User: The target is cold shock protein ScoF from Planctomycetaceae: MMLAVKQSGIGNAGQSRSSFFGKAYGMAEGTIKRLTDKGFGFIDTGTPKDMFFHMSNLEGVRYEELYEGQKVSYVPGHGPKGPRAEQVKPL

The starting design is an 87-residue minibinder: PSLEELRKEAMELLDKAIEGEKDKQVKNVMQNQFAAVLKESRSPLVLMMLMEVIRQGKVDELIDGIAAMPYPSDSQLYKLASRLLSQ

Computed backbone of the complex, before any changes:
Amino acid sequence: MMLAVKQSGIGNAGQSRSSFFGKAYGMAEGTIKRLTDKGFGFIDTGTPKDMFFHMSNLEGVRYEELYEGQKVSYVPGHGPKGPRAEQVKPL
Amino acid sequence: PSLEELRKEAMELLDKAIEGEKDKQVKNVMQNQFAAVLKESRSPLVLMMLMEVIRQGKVDELIDGIAAMPYPSDSQLYKLASRLLSQ
Repeated sequence: MMLAVKQSGIGNAGQSRSSFFGKAYGMAEGTIKRLTDKGFGFIDTGTPKDMFFHMSNLEGVRYEELYEGQKVSYVPGHGPKGPRAEQVKPL
Repeated sequence: PSLEELRKEAMELLDKAIEGEKDKQVKNVMQNQFAAVLKESRSPLVLMMLMEVIRQGKVDELIDGIAAMPYPSDSQLYKLASRLLSQ
């Protein structure tokens, strides 16, 4: 049940919705902001920080099929190389 | 040269190799990916191999390989650099 989710009006308003679909709070939504010809891109998270992703983090679609403005879901990840999006999927 | 001196030299080599990149966000990503590897590596051999990959003009392939690694280690970096040097 995802009926309590609102797209706006929440403090961190850039986060689209607090938990729709996956009620696992590891999942976030964003919009493809930039796609480079080097196989990585950036997701607009609604915050001042864009979220980096590499094409190897992409699921269900090829990198060449993405477009700027496309909505995606992702899991914010961490590692020794800093934050990055994992499990990036088109919506 | 000390490990820190190798890290500094490797970072300078990367910066020079990518100075033609006009997209600042792309350049920052390439720098950040490589810097994280330099900070994690404890192997002077691996650092020297990474520098040689850059000298051979294969910086895009190197950064792509690094970016595809969720948790790079010296053994993974050695394998990547060896593969790129053998091409």

What does the site look like?

Model: The target's strands present an aromatic patch of Phe40, Phe42, Phe52 and His54. The site also includes basic Arg34, Lys38 and Arg84, and a loop bearing Gly79, Pro80 and Lys81. The binder meets it with helices 2 and 4 and nearby loops. All structures and outcomes here are computed, not measured. Each variant is compared with the reference, the best design so far.

User: Binder Met30, in helix 2, rests against target Lys38. Is glycine in place of Met30 predicted to be deleterious to binding?

Model: Yes, it is predicted to be deleterious. The variant cannot be placed reliably on the target. Glycine removes the side chain and favors flexibility, so it may unsettle the helix.

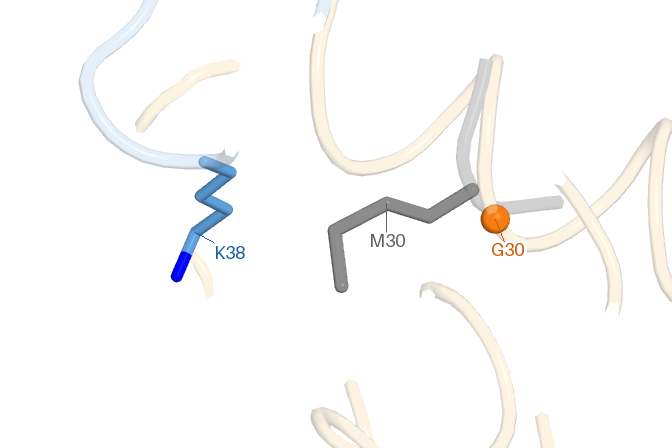
Glycine in place of Met30 near target Lys38, with the old side chain gray, the new residue orange and the target's residues blue. Here and below, any dashes link polar atoms that lie close in one sampled model; the text follows the consensus of the predictions, so the two can differ.

User: In helix 4, binder Ile66 makes a backbone hydrogen bond to target Lys81. Tell me whether leucine in place of Ile66 improves predicted affinity.

Model: No, predicted affinity drops, and no dependable bound arrangement emerges. Leucine has the same backbone groups, so that bond alone does not explain the loss.

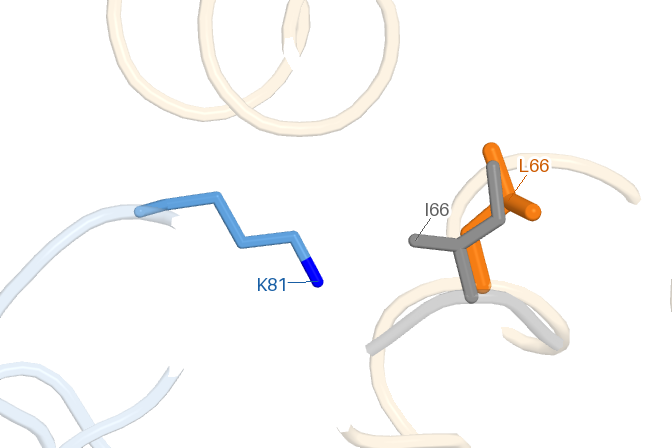
Leucine in place of Ile66, with target Lys81.

User: Back at the binder's contact with target Lys38, does arginine in place of Met30 sacrifice modelled binding strength?

Model: Yes, modelled strength is sacrificed, and the binder's placement is uncertain. Arginine may be repelled by the lysine, but since glycine also loses, the shared cause could be the removal of methionine's packing.

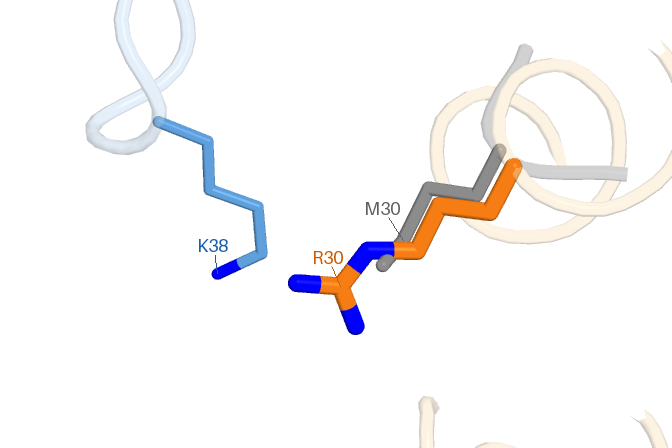
Arginine in place of Met30, with target Lys38.

User: Binder Gln25, in helix 2, hydrogen-bonds to target Arg34 and Asp50 and lies against Arg34 and Phe42. With tyrosine in place of Gln25, how does the variant compare with the reference?

Model: It is predicted to bind worse. There is no trustworthy complex to inspect, but a rigid ring probably cannot reproduce the bonding of glutamine's slender amide, which both donates and accepts hydrogen bonds.

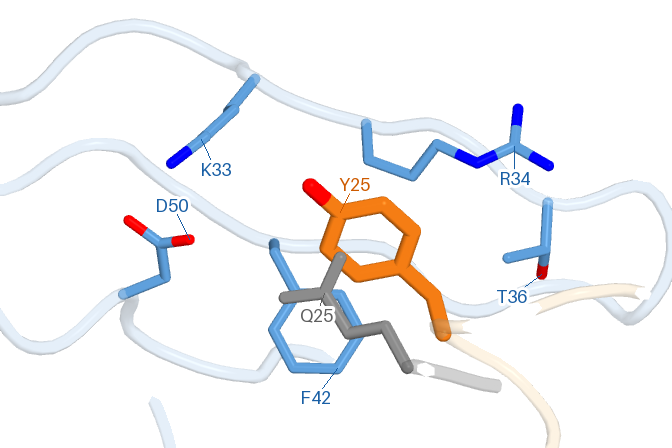
Tyrosine in place of Gln25, with target Arg34, Phe42 and Asp50.

User: Binder Val29, also in helix 2, sits against target Phe40, Phe42 and Phe52. How would binding shift with leucine in place of Val29?

Model: It is predicted to weaken greatly, so the starting design remains the reference. The variant has no clear docking position. Both residues are hydrophobic, which suggests that leucine is too long or differently shaped for the space against these rings.

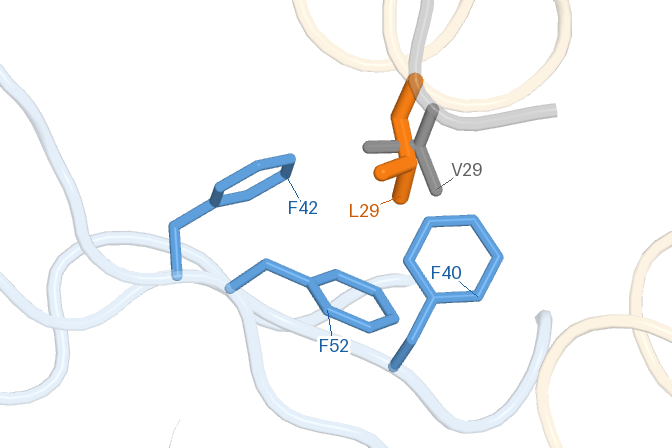
Leucine in place of Val29, with target Phe40, Phe42 and Phe52.

User: Binder Ala67, in helix 4, touches target His54 and makes a backbone hydrogen bond to Arg84. Is leucine in place of Ala67 expected to enhance or reduce affinity?

Model: It is expected to enhance affinity, and this variant becomes the reference. Leucine keeps alanine's contacts and reaches target Phe40 and Phe52, probably burying aromatic surface that a methyl group leaves uncovered.

Elsewhere, binder Asn32, Ala36 and Asp60 gain packing against target Lys81, Pro80 and Lys38, respectively. Binder Val29 parts from target Phe42, binder Met30 leaves target Lys38, and binder Gln33 loses its hydrogen bond to target Lys81.

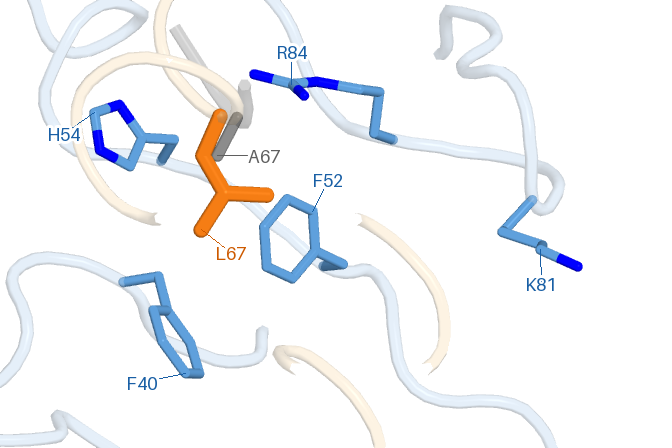
Leucine in place of Ala67, with target Phe40, Phe52, His54 and Arg84.

User: Pro70, in a binder loop, only grazes target Pro80. Is aspartate in place of Pro70 deleterious in the predictions?

Model: Yes, predicted binding suffers. The aspartate lies near target Glu86, and binder Ala36 loses contact with target Pro80. Repulsion between the negative charges is a likely cause, perhaps along with the loss of proline's rigidity.

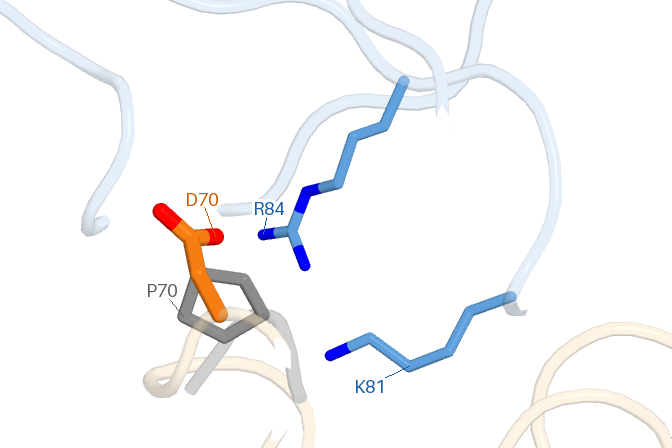
Aspartate in place of Pro70, with target Lys81 and Arg84.

User: Binder Ala36, in helix 2, leans on target Pro80. Can you tell me whether asparagine in place of Ala36 improves computed affinity?

Model: No, computed affinity falls. Asparagine still meets that proline, while binder Asp60 loses its packing against target Lys38. A polar amide may suit this nonpolar contact less well, and asparagine is less favorable in a helix than alanine.

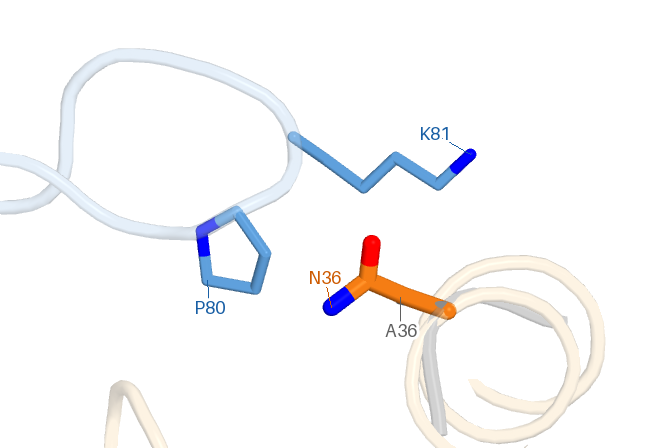
Asparagine in place of Ala36, with target Pro80 and Lys81.

User: Binder Gln33, in helix 2, now just brushes target Pro80. Does tyrosine in place of Gln33 sacrifice predicted strength?

Model: No, predicted strength improves greatly, and Tyr33 joins Leu67 in the reference. Tyrosine settles against target Pro80 and hydrogen-bonds to target Arg84. Aromatic faces pair well with proline rings, so fuller contact with the loop plausibly contributes to the gain.

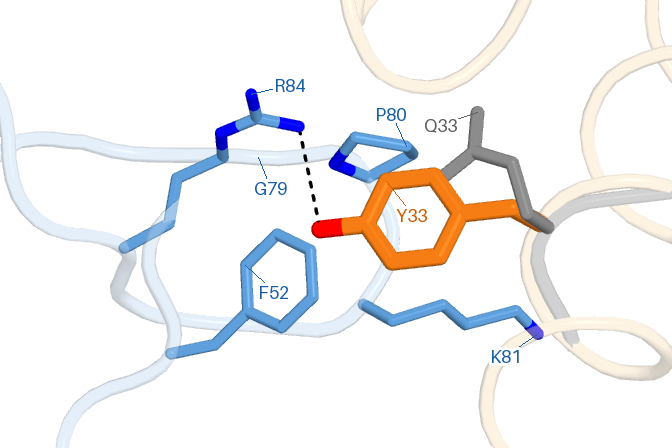
Tyrosine in place of Gln33, with target Phe52, Pro80 and Arg84.

User: Binder Arg7, in helix 1, has no lasting contact with the target. With lysine in place of Arg7, how does binding compare?

Model: It is predicted to be comparable, and the edit is not carried forward. Lysine makes no consistent contact either and preserves the charge, which probably explains the similar result.

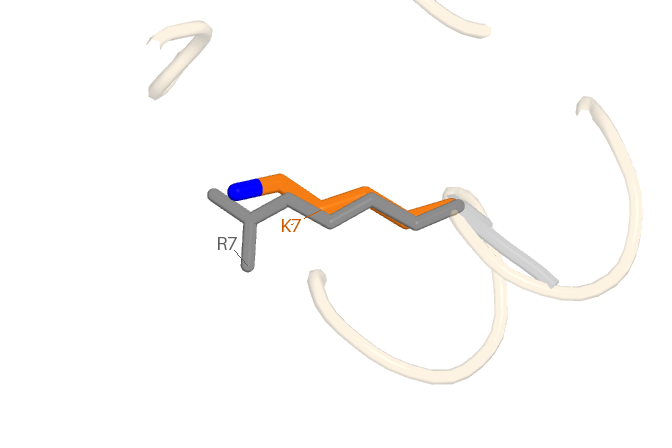
Lysine in place of Arg7, with no target residue near enough to draw.

User: In the current reference, binder Pro70 rests on target Arg84. How would binding shift now with aspartate in place of Pro70?

Model: It is predicted to weaken sharply. Aspartate again approaches target Glu86. Binder Tyr33 loses its hydrogen bond to target Arg84, although binder Ala36 gains contact with target Lys81. Repulsion fits both aspartate variants, and the cost may be larger here because the proline has a fuller contact to give up.

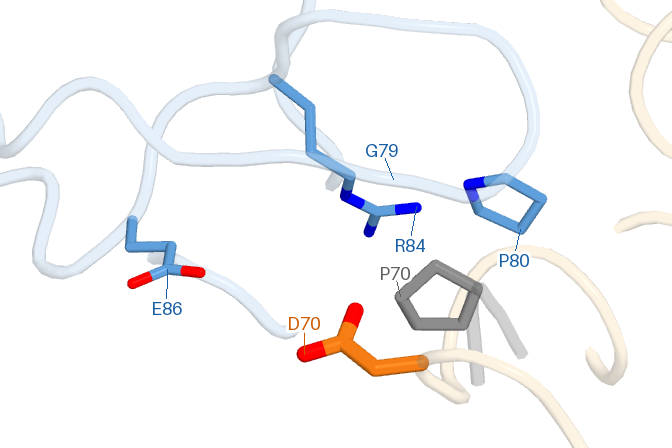
Aspartate in place of Pro70, with target Pro80, Arg84 and Glu86.

User: Binder Ile18, in helix 1, makes no persistent target contact. Is valine in place of Ile18 expected to enhance or reduce affinity?

Model: It is expected to do neither, so the reference stands. Valine also stays out of the interface. The hydrogen bond from binder Tyr33 to target Arg84 disappears without an evident penalty, hinting that tyrosine's packing matters more than that bond.

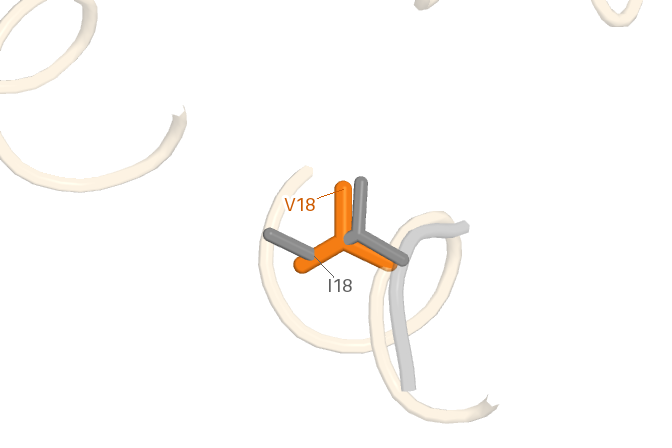
Valine in place of Ile18, with no target residue close enough to show.

User: Binder Tyr33 lies against target Pro80 and bonds to target Arg84 in the reference. Is asparagine in place of Tyr33 predicted to be deleterious?

Model: Yes, it is deleterious to predicted binding. Asparagine only skims target Pro80 and Lys81, though binder Met30 regains contact with target Lys38. Like glutamine before it, this amide seems to lack the reach and broad surface of the ring.

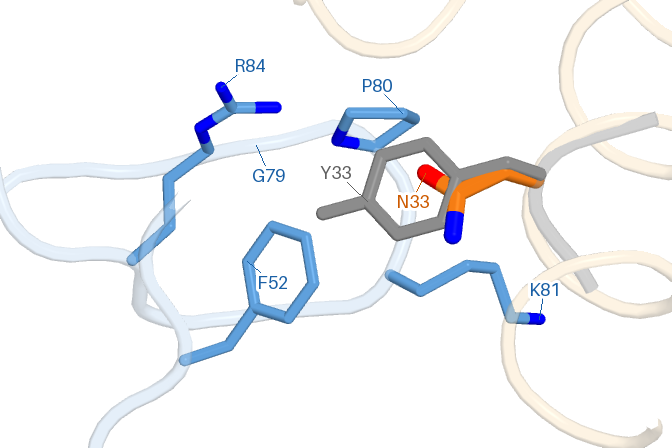
Asparagine in place of Tyr33, with target Pro80, Lys81 and Arg84.

User: Binder Asp60, in helix 4, nestles against target Lys38 and forms a salt bridge with it. Tell me whether serine in place of Asp60 improves modelled affinity.

Model: No, modelled affinity drops steeply. Serine hardly reaches the lysine, and binder Tyr33 loses its bond to target Arg84. Since that bond also vanishes in a neutral variant, the missing charge pair and its packing are the likelier cause.

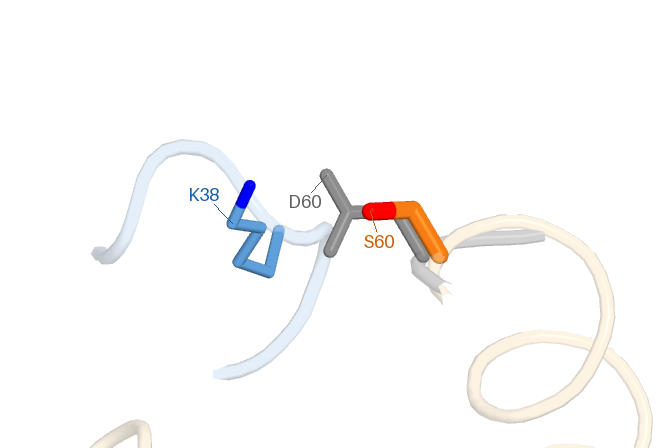
Serine in place of Asp60, with target Lys38.

User: Binder Leu67 covers target Phe40, Phe52 and His54, with a backbone hydrogen bond to Arg84. Does aspartate in place of Leu67 sacrifice computed strength?

Model: Yes, a great deal of computed strength is sacrificed, and no reliable complex emerges. Burying a charge against phenylalanines is probably costly because it must shed water without gaining a partner. Alanine, leucine and aspartate together suggest that this position rewards nonpolar bulk.

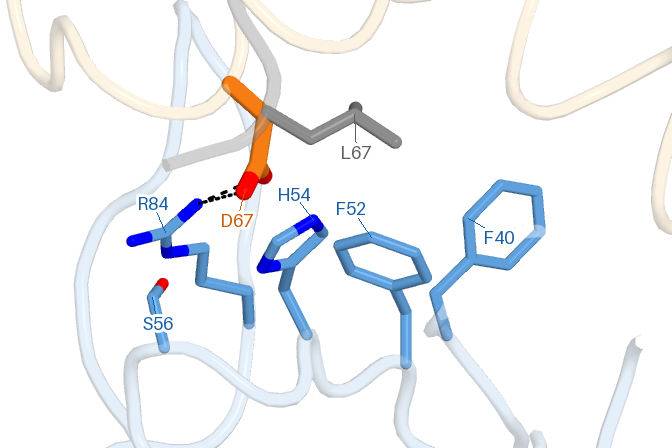
Aspartate in place of Leu67, with target Phe40, Phe52 and His54.

User: Binder Gln25 now hydrogen-bonds to target Arg34 and touches target Phe42. With histidine in place of Gln25, how does the variant compare with the reference?

Model: It is predicted to bind far worse, and its position on the target is unresolved. Histidine, like tyrosine, can form hydrogen bonds, so both losses suggest that glutamine's shape and flexibility matter here.

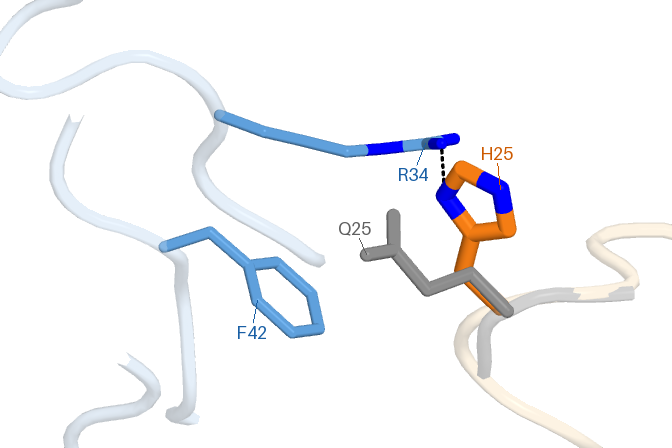
Histidine in place of Gln25, with target Arg34 and Phe42.

User: Which design is best overall?

Model: The design with leucine in place of Ala67 and tyrosine in place of Gln33 is predicted to bind far better than the start, and its interface is modelled with confidence. Its sequence is: PSLEELRKEAMELLDKAIEGEKDKQVKNVMQNYFAAVLKESRSPLVLMMLMEVIRQGKVDELIDGILAMPYPSDSQLYKLASRLLSQ

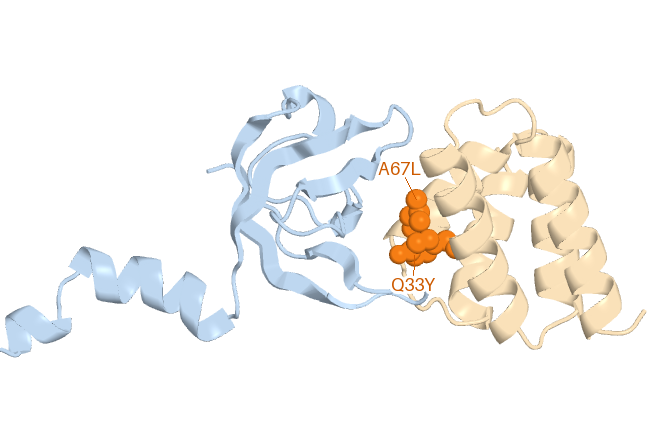
The whole final complex, with the target pale blue, the binder pale orange, and binder Tyr33 and Leu67 as orange spheres.

User: What does this target want from a binder?

Model: The predictions favor closely fitted nonpolar side chains over the target's aromatic patch: leucine at binder position 67, but the smaller valine at 29. Binder Val26 also touches the patch, though no variant tests it. Against target Pro80, they favor tyrosine's ring at binder position 33 and a small alanine at 36.

Around that core, they favor binder Asp60 paired with target Lys38, binder Gln25 bonded to target Arg34, and binder Pro70 against target Arg84. Binder Met30 and Ile66 are worth keeping, though they are tested only in the starting design.

On the binder, the predictions argue against negative charge at 67 or 70, the rings tried at 25, leucine at 29, asparagine at 33 or 36, and removing the acid at 60. Although the site is rich in basic residues, an acidic side chain appears to suit it only where it meets a positive partner and avoids the target's phenylalanines and Glu86.